# Designing a minibinder against a bacterial pyrophosphokinase

The starting design is a helical minibinder of 86 residues, and the calculation finds no definite place for it on its target, bacterial 2-amino-4-hydroxy-6-hydroxymethyldihydropteridine pyrophosphokinase. All structures and binding effects described here are computed, not measured.

Target sequence: MTAPVTACIGLGANLGDAAGTLRSAFAAIGALPDTALVAASPLYVTPAWGVEDQPDFVNAAARVTTTLPAPALLAALLDIERRFGRDRSREQRWGPRTLDLDLLLYGEAVIDLPGLQVPHPRLHERAFALVPLADVAPELRIAGHGSVREAAFRIDRGAIAAL

Starting design: DDDDEERREYFEELFEELFEEFGDDEDSPKAEFIRDLYEEFEEEFDSGNPEFTLSSLILAAYRIYKKHGLDQDFFDFLTEFILRNR

Predicted structure:
């Protein structure tokens, strides 16, 4: 018998309709097997301050409950990324990906395997991940760095703004 | 076609390692699981140009391991083994 685990996923996109891409990604995450989407954060943007032709990056976070083990959840997230990148960059075999999905937290686990590091070792330094994560999981802990709320409070948010 | 041959060889070598590590007793649930997983790999690869990856293999393993009476500790060890050998 496997108890459900709370996991948090970071989402990002900066090509094409980035906001639309993230909304579709939330739906795809909610459709994963053995997984339920509990909360989706607002979408956040960092304006391209003073830089022409730089697309805005849009970020969000999802809180799920899942009985998928962390490697299986990551594999499912990678499959979602491929479908988004594959559908949009068909002419280029390995063109830029339109969607990034990161496994940010998996319960209180600390996992350090090739290709699977949870919490992400730089999560506590990344406002674009912490700001939306605090909307859906402020009480969860980042090993070695306190709660998400505390980490998000300490970080410089820069020009990150909710859409 | 040559890229498909390289990918097949990569997974064939991985499966040789899996059988060596987990298939010592060919009547065991672990050995049966590895054979079923290998059949999933073959079916995916032979079904005309699917993109089979390590994530595909891990998801296939996840679908199958409980049917053989194996637990999550085994699945966790298996995925660690797979990831270290990529």
């Amino acid at each position: 018998m496997t108890a459900p685990v709370t996991a948090c996923i970071g989402l990002g996109a900066n090509l094409g309709d980035a906001a639309g891409t993230l909304r579709s990604a939330f739906a795809a995450i909610g459709a994963l097997p053995d997984t339920a989407l509990v909360a989706a954060s607002p979408l956040y943007v960092t304006p391209a301050w003073g830089v022409e032709d730089q697309p805005d990056f849009v970020n969000a976070a999802a809180r799920v409950t899942t009985t998928l083990p962390a490697p299986a959840l990551l594999a499912a997230l990678l499959d979602i990324e491929r479908r988004f990148g594959r559908d949009r960059s068909r002419e280029q075999r390995w063109g830029p990906r339109t969607l990034d999905l990161d496994l940010l937290l998996y319960g209180e686990a600390v996992i350090d395997l090739p290709g699977l590091q949870v919490p992400h070792p730089r999560l506590h330094e990344r406002a674009f991940a912490l700001v939306p994560l605090a909307d859906v999981a402020p009480e969860l802990r980042i090993a070695g760095h306190g709660s998400v709320r505390e980490a998000a409070f300490r970080i410089d948010r820069g020009a990150i703004a909710a859409l | 076609d040559d890229d498909d041959e390289e990918r097949r060889e990569y997974f064939e070598e991985l499966f040789e390692e899996l059988f060596e590590e987990f298939g010592d007793d060919e009547d065991s649930p672990k050995a049966e699981f590895i054979r079923d997983l290998y059949e999933e790999f073959e079916e995916e690869f032979d079904s005309g140009n699917p993109e089979f990856t390590l994530s595909s293999l891990i998801l296939a393993a996840y679908r199958i391991y409980k049917k053989h009476g194996l637990d999550q500790d085994f699945f966790d060890f298996l995925t660690e083994f797979i990831l270290r050998n990529r």

Each mutant is built on, and compared with, the best design so far, called the reference.

## The third helix and the loop before it

What happens when S56E/L59D puts two acids into the binder's third helix?

The mutant is predicted to bind more weakly, and the starting design remains the reference. Replacing leucine with aspartate removes a surface suited to nonpolar packing, but neither design docks reliably, so any structural explanation is a guess.

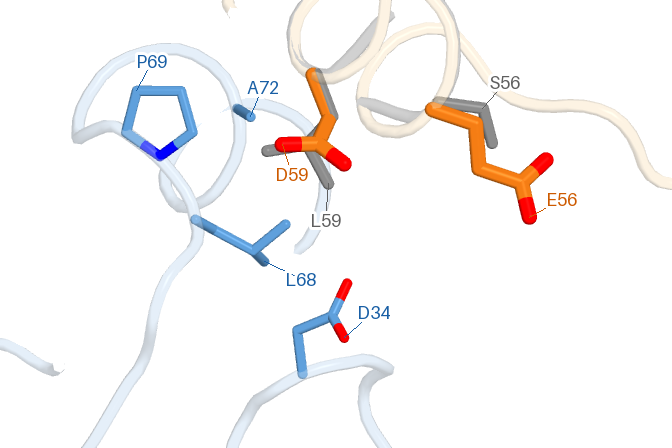
L59D and S56E near target Asp34, Leu68, Pro69 and Ala72, with the old binder laid onto the new pose, old side chains in gray, new ones in orange and target residues in blue. The close-ups each come from a single predicted structure, whose polar contacts are dashed; a bond that most other predictions lack is treated as absent in the text.

How does E51D/T53D, in the preceding loop, fare?

It is predicted to stabilize the complex and becomes the reference. The binder now has a well-defined pose, in which its Asp51 forms a salt bridge with target Arg86 and its Asp53 forms one with target Arg82. One mutation shortens an existing acid and the other adds a charge. Together they plausibly anchor the loop to these arginines, which lie about a turn apart on a target helix.

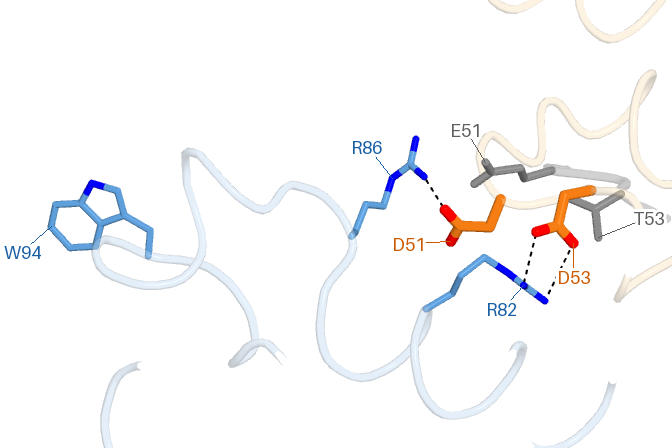
E51D and T53D with target Arg82, Arg86 and Trp94.

## The face formed by the third and fourth helices

What does I58Y/Y62V/E80M do?

It is predicted to diminish binding sharply and is dropped. In the reference, binder Ile58 rests on target Ala75, and binder Glu80 on target Leu113. Binder Tyr62 covers target Leu68, Pro69 and Ala72 while hydrogen bonding to Asp34. The mutant has no reliable pose. Valine lacks the reach and hydroxyl of Tyr62, and a tyrosine at 58 may be too bulky, but the three effects cannot be separated.

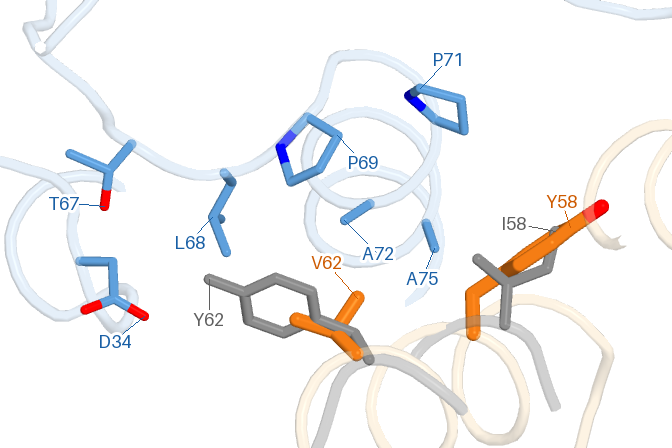
Y62V and I58Y with target Asp34, Thr67, Leu68, Pro69, Pro71, Ala72 and Ala75.

How does the complex respond to D27N/D76Y/T79S?

The calculation favors this mutant, making it the reference. Binder Asp76 only grazed target Pro69, whereas Tyr76 lies against Pro69 and Pro71 and hydrogen bonds to the backbone of Ala70. Aromatic rings pack well on prolines, so this is the likeliest source of the gain. Binder position 79 meets target Pro71 as either threonine or serine, and loop position 27 has no lasting target contact before or after.

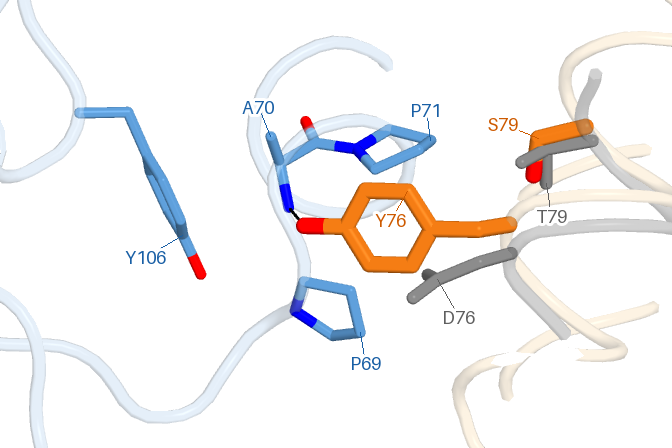
D76Y and T79S with target Pro69, Ala70, Pro71 and Tyr106.

What comes of S56D/Q72Y/L83Y?

The set is predicted to be very harmful and is discarded. In the reference, binder Ser56 hydrogen bonds to target Arg82, binder Gln72 sits on target Pro69, and binder Leu83 brushes target Pro114 and Leu116. After the mutations, the binder no longer settles into a clear position. Either tyrosine could be too large for its site, and the aspartate is also a suspect.

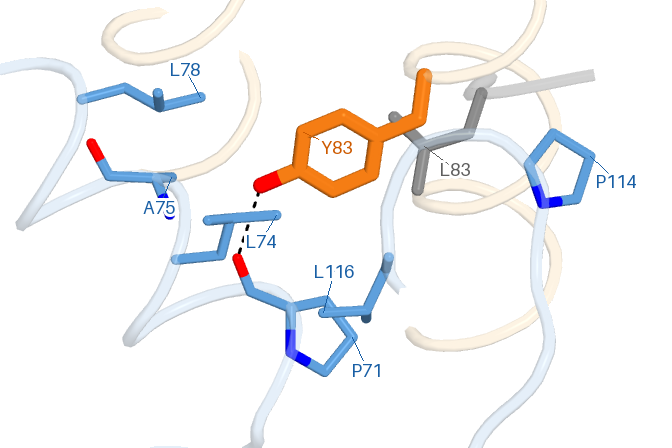
L83Y with target Pro71, Leu74, Ala75, Leu78, Pro114 and Leu116.

And the combination S56D/I58Y/Q72S?

This mutant is predicted to bind far more weakly, so the reference stands. Docking again becomes uncertain, with changes to the serine bonded to target Arg82, the isoleucine on target Ala75 and the glutamine on target Pro69. Aspartate might seem a natural partner for Arg82, but it could crowd negative charge beside binder Asp51 and Asp53. S56D and I58Y have each appeared in another disfavored set, though neither is tested alone.

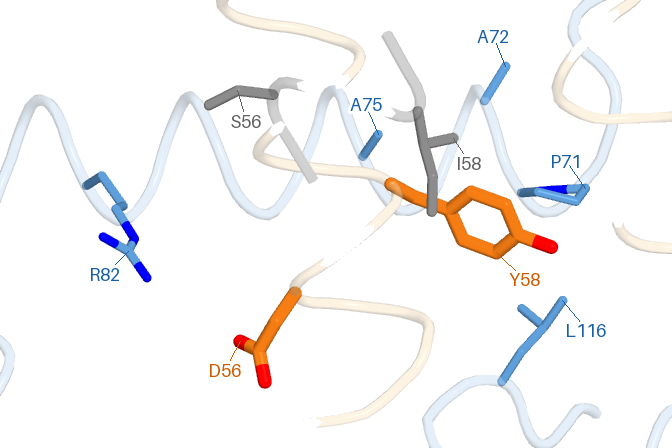
I58Y and S56D with target Pro71, Ala72, Ala75, Arg82 and Leu116.

What is the effect of S55P/F81I/R84K?

It is predicted to boost binding, and all three mutations are carried forward. Binder Pro55 keeps the packing that Ser55 had on target Ala75 and Leu78, but gives up a hydrogen bond to Arg82. Proline suits a helix's first turn, and may stiffen the start of the third helix while offering a more nonpolar surface. Binder Lys84 touches target Pro114 more lightly than the arginine did, and position 81 stays off the interface. The contacts alone do not explain the gain.

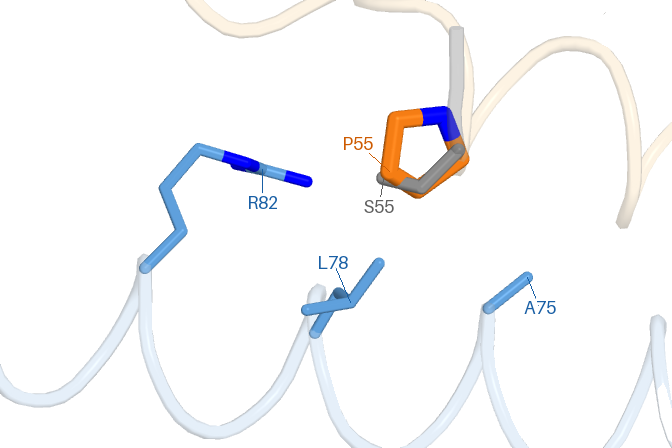
S55P with target Ala75, Leu78 and Arg82.

Where does L59M/Y65F/Y76H leave the design?

It is strongly disfavored by the calculation and is set aside. In the reference, binder Leu59 fits against target Ala75 and Ala76, binder Tyr65 skims target Pro69, and binder Tyr76 spans Pro69 and Pro71 while bonding to the Ala70 backbone. The mutant cannot be placed with confidence. Histidine may be too short and polar to do the work of Tyr76, and flexible methionine may fit the alanines less well than leucine.

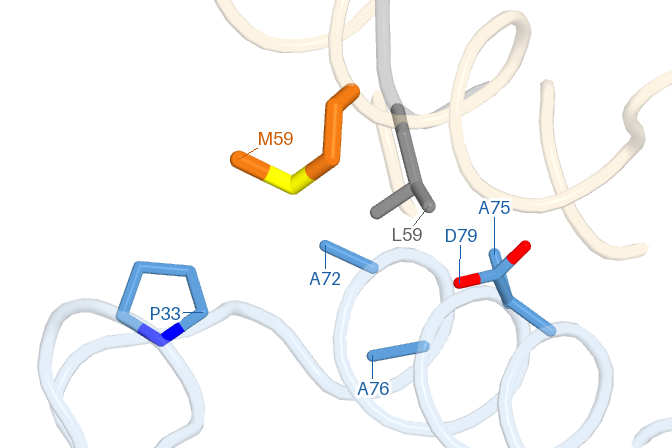
L59M with target Pro33, Ala72, Ala75, Ala76 and Asp79, the mutant laid onto the earlier design's pose.

What follows from L59K/Y62F/Y76D?

These mutations are predicted to destabilize the complex severely and are not kept. No dependable pose remains, and each offers a possible reason. Lysine brings a charge to where binder Leu59 met the target's alanines. Phenylalanine keeps the ring of binder Tyr62 but lacks its hydroxyl for target Asp34. Aspartate at 76 removes the ring that covered target Pro69 and Pro71.

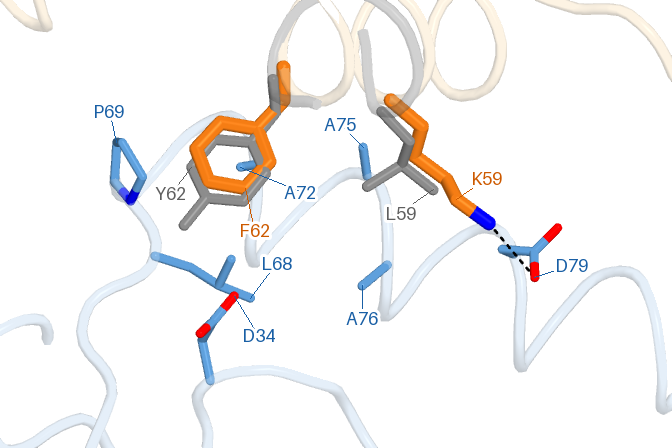
Y62F and L59K with target Asp34, Leu68, Pro69, Ala72, Ala75, Ala76 and Asp79.

What does the calculation make of D51A/Y62H?

The pair is predicted to diminish binding, leaving the reference unchanged. In the reference, binder Asp51 forms salt bridges with both Arg82 and Arg86 of the target. Ala51 keeps only packing and a backbone hydrogen bond with Arg82. Binder His62 still lies on target Pro69 and Ala72, but loses the tyrosine's contact with Leu68 and its bond to Asp34. The binder stays docked, and losses at either site could explain the decline.

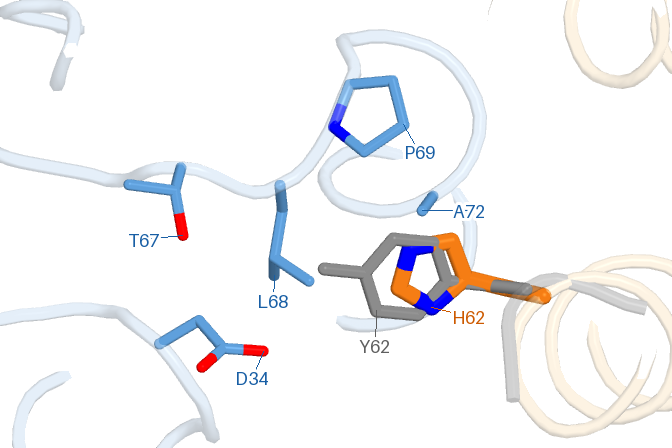
Y62H with target Asp34, Thr67, Leu68, Pro69 and Ala72.

## The rim of the interface and the scaffold behind it

How does F45M/Q72V compare with the reference?

It is predicted to bind more tightly and takes over as the reference. Binder Val72 stays on target Pro69, shedding the hydrogen bond that Gln72 made to target Thr2 in the previous reference. Binder Tyr76 also gains packing on target Ala70. A compact nonpolar side chain at 72 may let the fourth helix sit more snugly. Position 45, in the second helix, has no steady target contact but could contribute through the fold.

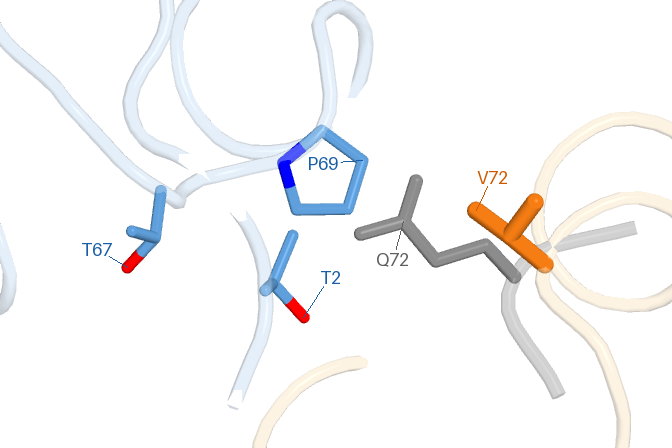
Q72V with target Thr2, Thr67 and Pro69.

What about L14I/F19R/F77D, in the first and fourth helices?

The set is predicted to be helpful and is adopted as the reference. None of these binder positions makes a persistent target contact before or after, so the contacts offer no explanation. Exchanging two phenylalanines for charged residues may change how the binder's own helices pack.

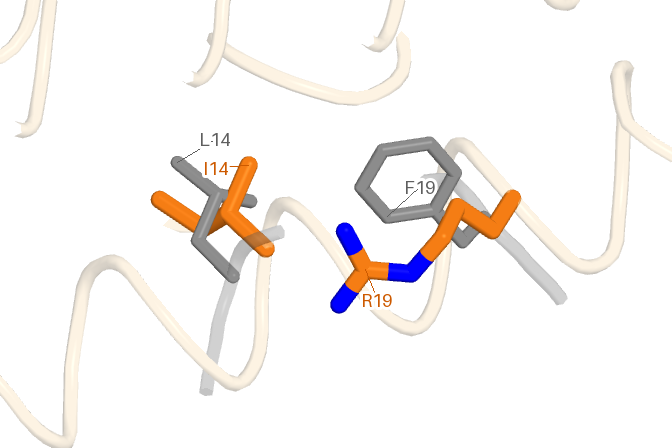
L14I and F19R, with no target residue near enough to be drawn.

## The contacts around the target's prolines and alanines

What is the result of L59K/F75M/S79T?

It is predicted to weaken binding greatly and is rejected. In the reference, binder Leu59 contacts target Ala72, Ala75 and Ala76, binder Phe75 covers target Pro69, Pro71 and Ala72, and binder Ser79 meets Pro71. The mutant's placement is uncertain. Threonine at 79 occurred in an earlier docked design, so suspicion falls mainly on the lysine over the alanines and the loss of the aromatic ring at 75.

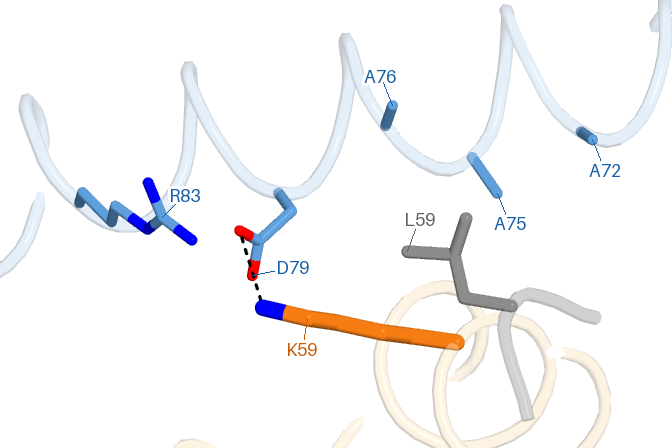
L59K with target Ala72, Ala75, Ala76, Asp79 and Arg83.

How do the fourth-helix mutations V72I/K84P fare?

The calculation disfavors them, and the reference is retained. Binder Ile72 packs on target Pro69 as valine did, but Pro84 only grazes target Pro114 and Gly115, where Lys84 rested on Pro114. Binder Leu83 loses its hold on Pro114 too, suggesting that proline distorts the end of the helix. Target Asp34 gains a salt bridge with binder Lys66 but loses its hydrogen bond to binder Tyr62.

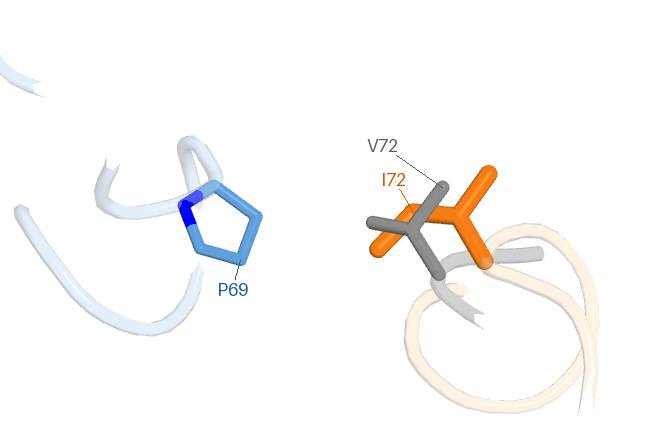
V72I with target Pro69.

What does K67R/H68R/K84R change?

It is predicted to be harmless, leaving binding about the same, and is not adopted. Binder positions 67 and 68 remain without steady target contacts, and Arg84 lies on target Pro114 as lysine did. The salt bridge between binder Lys66 and target Asp34 appears again, with no net predicted benefit.

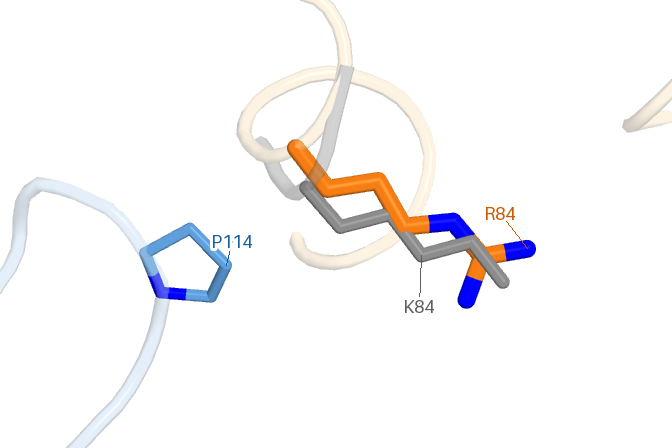
K84R with target Pro114.

## What the target wants

The best design overall is the reference reached with L14I/F19R/F77D. It has a confidently modelled interface and is predicted to bind far more tightly than the starting design.

Final design: DDDDEERREYFEEIFEELREEFGDDENSPKAEFIRDLYEEFEEEMDSGNPDFDLPSLILAAYRIYKKHGLDVDFFYDLSEIILKNR

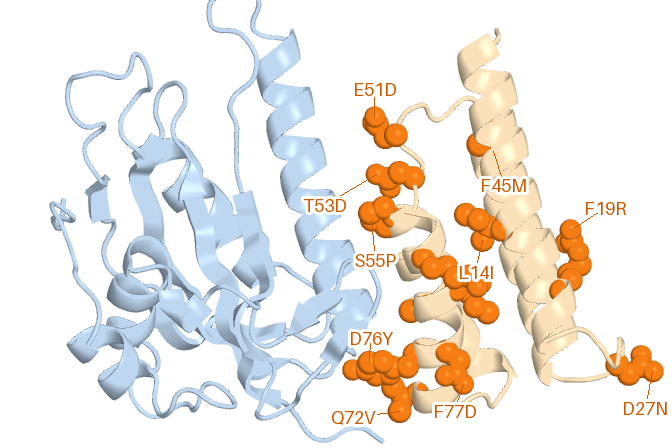
The whole final complex, with the target in pale blue, the binder in pale orange and side chains that differ from the start as orange spheres.

The predictions favor a binder that covers the target's prolines and alanines and pairs acids with the arginines at one edge. Binder Asp51 and Asp53 supply those acids for target Arg82 and Arg86. Along the third helix, Pro55, Ile58 and Leu59 offer nonpolar side chains of modest size to the patch around target Ala75, while Tyr62 combines ring packing with a hydrogen bond to target Asp34.

On the fourth helix, the favored arrangement places aromatic Phe75 and Tyr76 over target Pro69 to Ala72, with Tyr76 bonding to the Ala70 backbone. Compact Val72 and Ser79 flank them. Binder Glu80, Leu83 and Lys84 pack around target Pro114, and arginine seems equally acceptable at 84.

The predictions argue against acids at 56, tyrosine at 58, charges at 59, proline at 84, and giving up Asp51 or the aromatic residues at 62, 75 and 76. Every mutation was made alongside others, so these preferences for single positions remain inferences.